Fitting a minibinder to a MarR family regulator

A helical surface that mixes oily side chains with charged ones poses two problems at once: a binder has to cover the nonpolar groups while leaving the charges with water or a suitable partner. Such a site, on a MarR family EPS-associated transcriptional regulator from Betaproteobacteria, was the target of a 91-residue minibinder. All structures were computer models, and binding effects were predicted from their interfaces rather than measured.

Target sequence: MTLQEQAHLRILKMISDEPQISQRALADRLGISVGKANYLIKALAGKGLIKLENLQHTQGVKAKLKKVTYLLTPKGIMERISLTRNYLARMEEEYEALKAEVAVLDREEASKLIAGRNYK

Starting binder: SRLERIAEEAAEVLRAFGRLSPREREREVERIERRVDREERRRGRRGGALLRLARALVRILRQAEEQNGEHPEFLEFMADLVLDALRRRRQ

Folding the sequences together gives this model.
């Protein structure tokens, strides 16, 4: 999984969990600049993976954007699922590697115990 | 041994990973990786299961860092697998 794919997965997950998350909060959680978070959000929207819904007009005296809601498109939902599956598959491979090395360590300890006892 | 201590520390960082900030994760992963690198150089070409375990833990930490510590229960499960094995070894 590339760095860009990893960032996309994290953004898709956060938006799925918190559709009204601010770009600043998203940037803080990702450990990136707000500018980079905005760039990545625009990239996901350009790919048709998310869409932005603005519930209030930003014109006027109260030009305070009440909220921007992010929605995963059907394509975005399927992409999130695919990326999640890929990450978990890779981590499962690492779990099998850990398990194999633990088994070697346990076998080494068992051999030392048997050798130290002398078979009766 | 020094390598057992490094593996233990790597597993402890992994166990706590979901509770660390992104900056703390980066710092801890770099620290562990440097220690594994140094220990590998000291031991020469020969690495045992402990070195391979420490290397696997570094790979897991790097991947978990990339995903901001997502799925902390899985990270804790893997960490506990290693910690339990190291505890048995110290008997």

In the starting model, binder helices 3 and 4 lay along the target's Met91, Tyr95, Leu98, Val102 and Leu105, while binder arginines paired with nearby acidic residues. Each variant was made from, and compared with, the parent sequence, meaning the best design up to that point.

1. R59T, E66N and R88L together scored far below the parent sequence and were dropped. The binder's Arg59 and Arg88 had formed salt bridges with target Glu94 and Asp106, and its Glu66 had hydrogen-bonded to target Gln6 and Arg10. The variant could not be placed reliably, so the removal of the charge pairs is only a plausible cause.

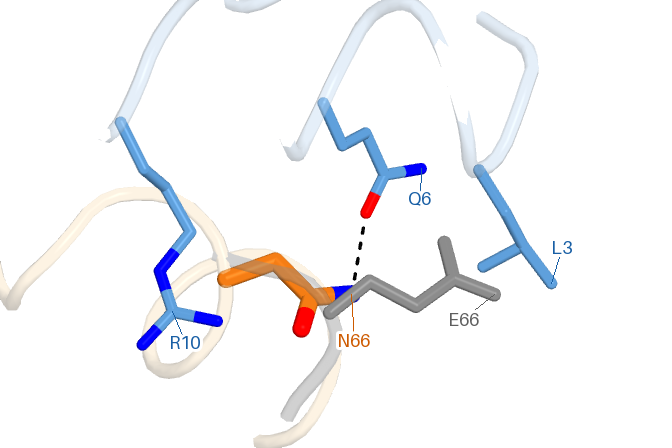
E66N near target Leu3, Gln6 and Arg10, with the old side chain in gray, the new one in orange and target residues in blue. Throughout, dashed lines are the polar contacts of just the one model drawn; the text counts only contacts that most of the models share.

2. L53N alone brought a large predicted loss. Leu53, on binder helix 3, had rested against target Leu98 and Glu101. No dependable complex emerged with asparagine, which suggests that a short polar amide could not replace leucine's nonpolar bulk.

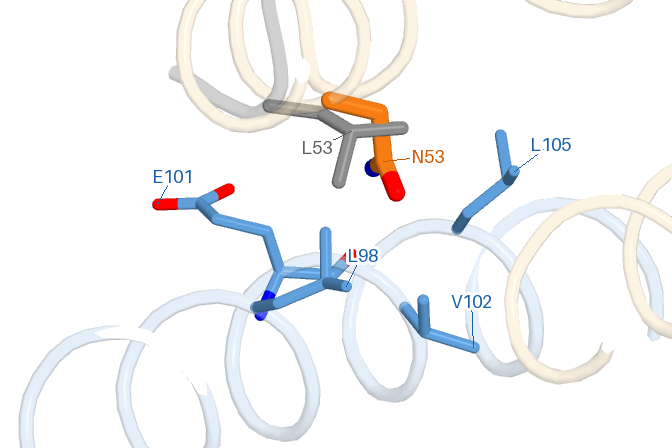
L53N among target Leu98, Glu101, Val102 and Leu105.

3. E26R with E70S was predicted to boost binding, and both swaps were carried forward. On binder helix 2, Glu26 had lacked a steady partner and Arg26 only grazed target Gly31. Loop residue 70 brushed target Lys13 and Tyr87 both before and after. These faint contacts did not explain the gain.

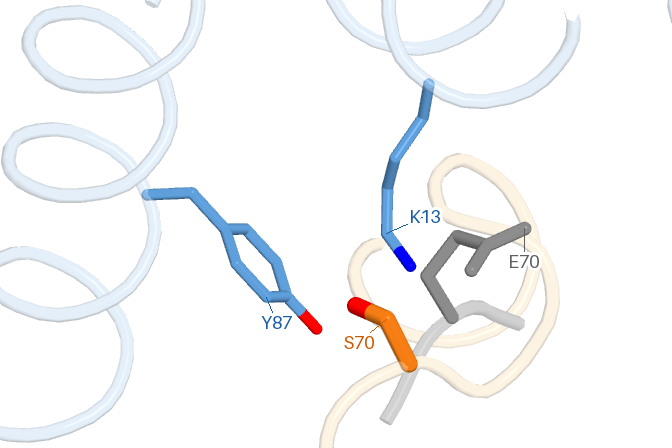
E70S beside target Lys13 and Tyr87.

4. I60Y, A64Y and F74A made a much poorer predicted binder. The binder's Ile60 had fitted against target Met91, Glu94 and Leu98, its Ala64 had skimmed Tyr87 and Met91, and its Phe74 had covered Met91, Glu92 and Tyr95. Adding two rings to helix 3 while taking one from helix 4 may have created both crowding and a cavity, though there was no trustworthy model to inspect.

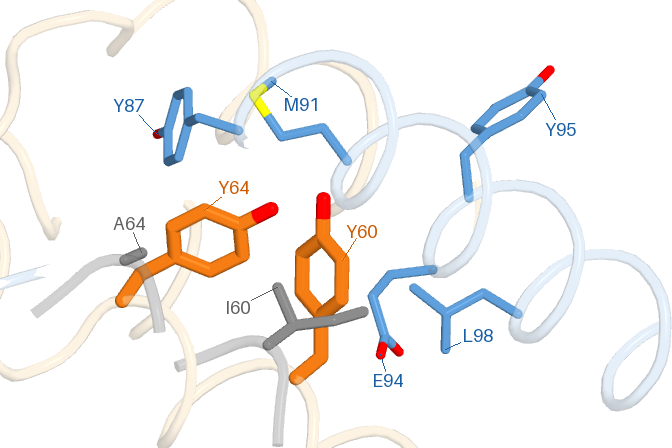
I60Y and A64Y facing target Tyr87, Met91, Glu94 and Leu98.

5. The combination of Q63E, H71T and A85I was computed to be unfavorable. At binder position 63, hydrogen bonds to target Arg90 and Glu94 and packing on Met91 gave way to a salt bridge with Arg90 and a backbone hydrogen bond to Tyr87. The binder's Thr71 lost histidine's contact with target Leu88. Its Ile85 reached beyond target Val102 to Leu105 and Asp106, but its Leu81 left target Tyr95 and Leu98 for Val102. The new contacts apparently did not repay those surrendered.

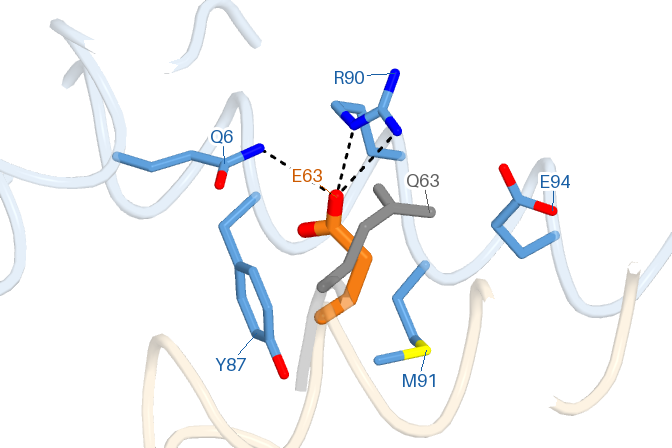
Q63E with target Tyr87, Arg90, Met91 and Glu94.

6. P22E, A56V and S70M gave a predicted gain and entered the parent sequence. Where proline had made no lasting contact, binder Glu22 formed salt bridges with target Arg10 and Arg29. Binder Val56 settled on target Ala97 and Leu98, a surface alanine had scarcely reached. In the binder's loop, Met70 lay against target Lys13, Thr84 and Tyr87, and Asn68 picked up target Arg10. Charge pairing and fuller packing could both have contributed.

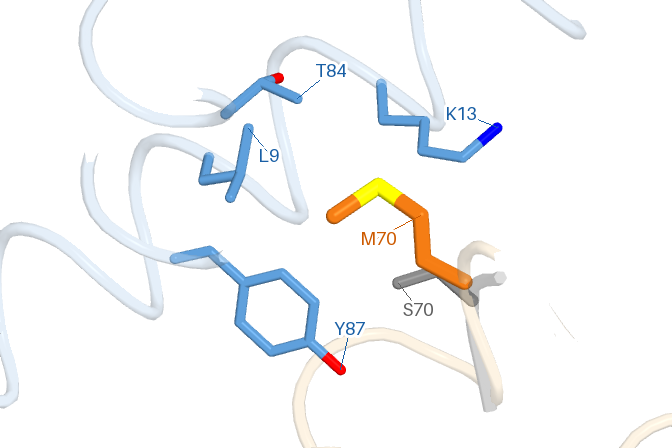
S70M beside target Leu9, Lys13, Thr84 and Tyr87.

7. F77W, M78Q and R89F, all on helix 4, were predicted to diminish binding sharply. Binder residues 77 and 78 still met target Tyr95, although glutamine put a polar group against that ring and Leu98. Binder Phe89 traded a salt bridge with target Glu109 for packing on Leu105 and a backbone hydrogen bond to Lys112. The binder also lost its distant Glu22 salt bridges and the contact of its Leu53 with target Leu98, suggesting a disturbance across the interface.

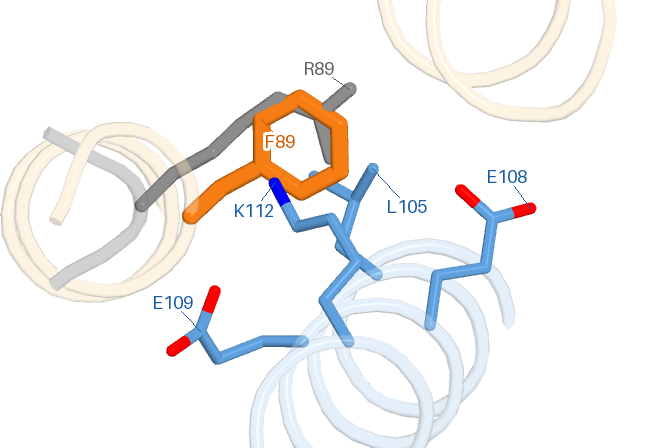
R89F near target Leu105, Glu108, Glu109 and Lys112, with the old binder laid onto the new pose.

8. The variant carrying L53V and V56A scored below the parent sequence. Binder Val53 kept target Glu101 but exchanged Leu98 for Leu105, while binder Ala56 left target Ala97 and hardly reached Leu98. The binder's Met78 came off that same leucine, so the smaller side chains probably left it too thinly covered.

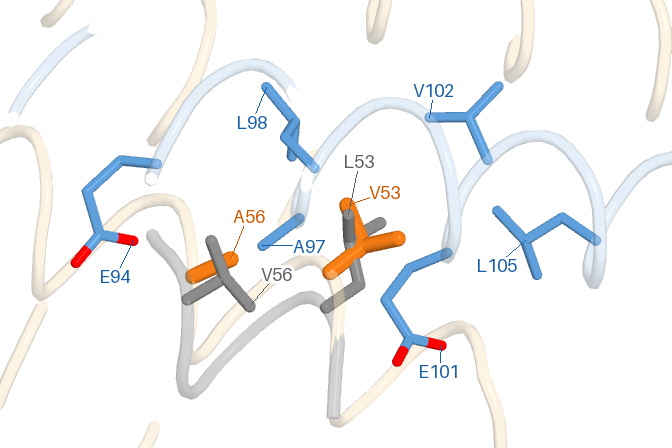
L53V and V56A opposite target Ala97, Leu98, Glu101 and Leu105.

9. E22L by itself produced a predicted loss. Leucine still leaned on target Arg29 but could not form glutamate's salt bridges to Arg10 and Arg29, and the binder's Asn68 and Leu81 lost packing too. This single swap suggested that negative charge served better than nonpolar contact beside these arginines.

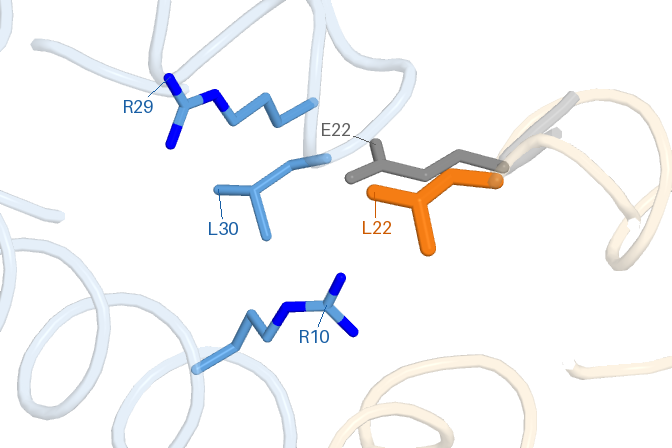
E22L near target Arg10, Arg29 and Leu30, with the old binder superimposed on the new pose.

10. V56I, N68D and M70E yielded a poorer predicted binder. Like valine, binder Ile56 touched target Ala97 and Leu98. The loop's Asp68 and Glu70 gained salt bridges to target Arg10 and Lys13, but methionine's packing on target Thr84 and Tyr87 vanished, and binder Arg26 came close to the like-charged target Arg10. Salt bridges compete with water, and these may not have offset the costs.

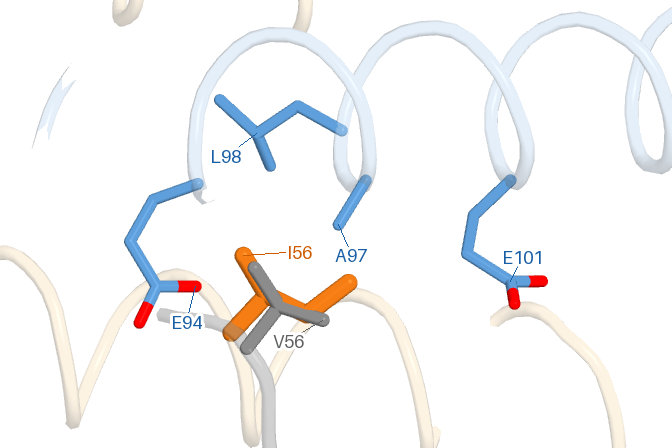
V56I against target Glu94, Ala97, Leu98 and Glu101.

11. E66A scored above the parent sequence and was kept. On binder helix 3, Glu66 had made a backbone hydrogen bond to target Arg10, whereas Ala66 only brushed target Gln6 and Arg10. The contacts did not account for the gain; alanine's preference for helices, or the removal of an unpaired charge, might have helped.

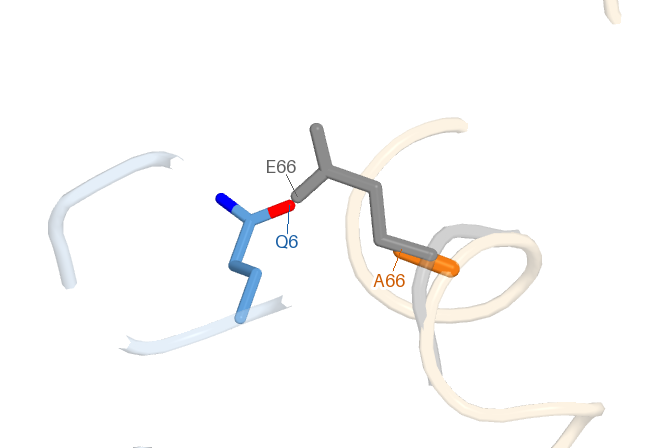
E66A next to target Gln6.

12. I60Y, N68Y and F77L were computed to be strongly unfavorable. Binder Tyr60 hydrogen-bonded to target Glu94 but gave up Met91, binder Tyr68 moved from target Arg10 to Leu3, Gln6, Ala7 and Leu30, and binder Leu77 nearly lost target Tyr95. The binder shifted, breaking the polar links made by its Glu22 and Arg26. The bulky tyrosines may have displaced it, but I60Y, also present in variant 4, was never tested alone.

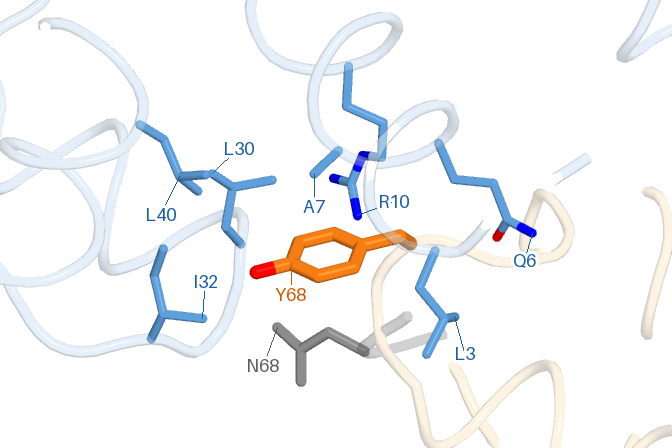
N68Y among target Leu3, Gln6, Ala7, Arg10 and Leu30, with the old binder laid onto the new pose.

13. E40D left predicted binding essentially unchanged and was not adopted. Neither acid at this position on binder helix 2 made steady contact with the target, so shortening the side chain presumably mattered little.

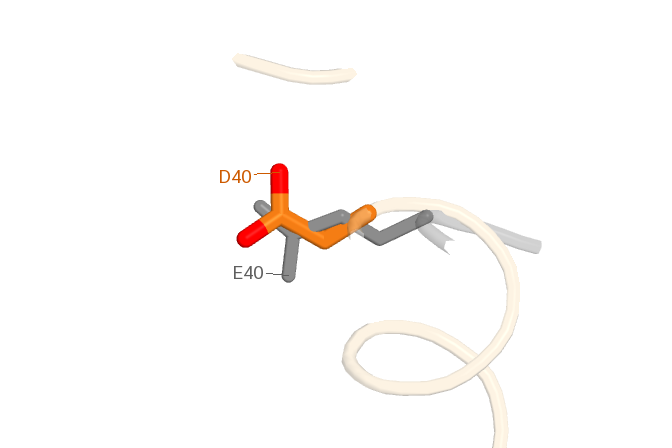
E40D, with no target residue near enough to draw.

14. A large predicted loss followed from R26P. Binder Arg26 had by now acquired a hydrogen bond to the backbone of target Arg29, and the proline variant found no convincing placement. Since the original Glu26 had been tolerated without a steady contact, distortion of helix 2 seems a likelier cause than the missing bond alone: proline lacks the amide hydrogen that helices rely on.

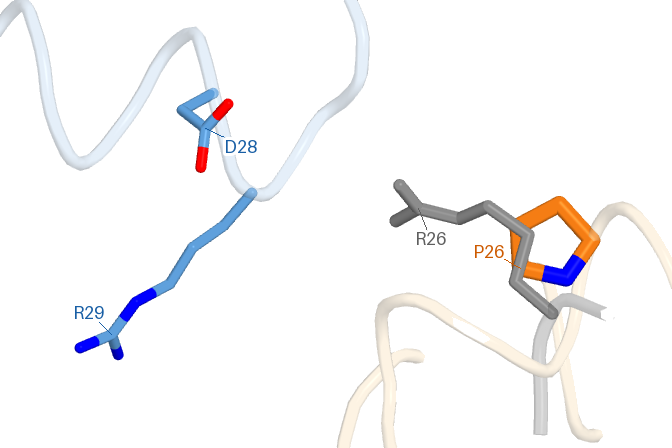
R26P beside target Asp28 and Arg29.

15. With L53N, V56E and F77M, the design scored far below the parent sequence. The binder's Leu53 and Val56 had shared target Leu98, and its Phe77 had met target Tyr95; the new contacts were too uncertain to read. L53N had already been very costly alone, and binder Glu56 may have added repulsion from target Glu94.

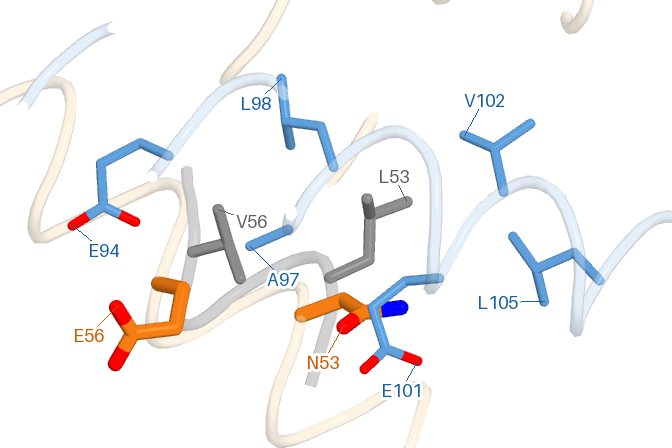
L53N and V56E near target Glu94, Ala97, Leu98 and Glu101, with the variant laid onto the earlier design's pose.

16. P at two positions, through E22P and V56P, was predicted to diminish binding greatly, so the parent sequence stood. Binder Pro22 touched target Arg29 but formed no salt bridges, and binder Pro56 kept target Ala97 and Leu98 while losing Glu94. The binder's Arg26, Asn68 and Met78 also lost contacts. Lost charge pairing, as in variant 9, and strain from proline within helix 3 were both plausible causes.

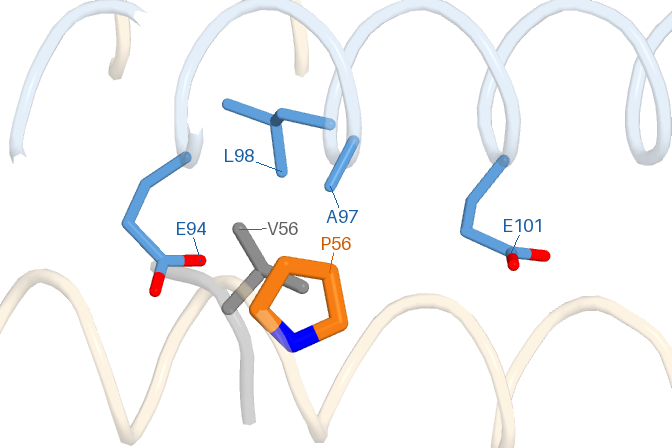
V56P facing target Glu94, Ala97, Leu98 and Glu101.

The best design was variant 11, which carried P22E, E26R, A56V, E66A and E70M relative to the start. It scored far above the starting binder, and its interface was modelled with confidence.

Final binder: SRLERIAEEAAEVLRAFGRLSERERRREVERIERRVDREERRRGRRGGALLRLARVLVRILRQAEAQNGMHPEFLEFMADLVLDALRRRRQ

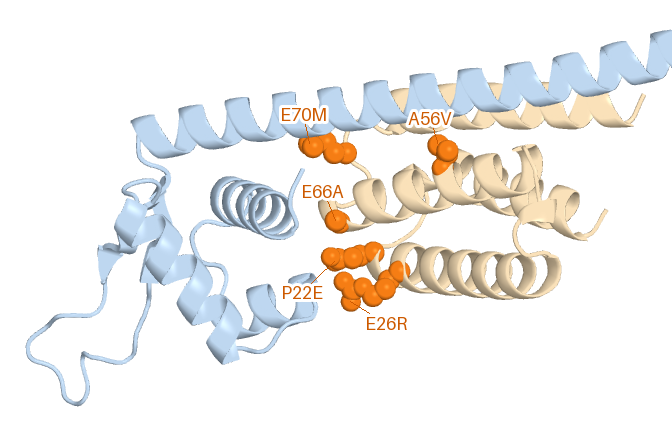
The final complex, with the target in pale blue, the binder in pale orange and side chains that differ from the start as orange spheres.

For this target, the predictions favored a nonpolar center. Binder Leu53, Val56, Leu57, Ile60, Met78, Leu81 and Val82 surrounded target Leu98, while the binder's Phe74 and Phe77 covered target Met91 and Tyr95. Of these, only Leu53 was probed by a single swap. A long nonpolar side chain at binder position 70 extended the packing to target Thr84 and Tyr87.

Around that center, they favored matching charges: an acid at binder position 22 for target Arg10 and Arg29 and, on less direct evidence, binder arginines at 52, 59, 88 and 89 for target Glu101, Glu94, Asp106 and Glu108. Alanine was preferred to glutamate at binder position 66. The clearest things to avoid in the binder were asparagine at 53, proline at 26 and leucine in place of the acid at 22. Combined swaps also cautioned against tyrosine at 60, proline or charge at 56, and giving up existing packing for new salt bridges.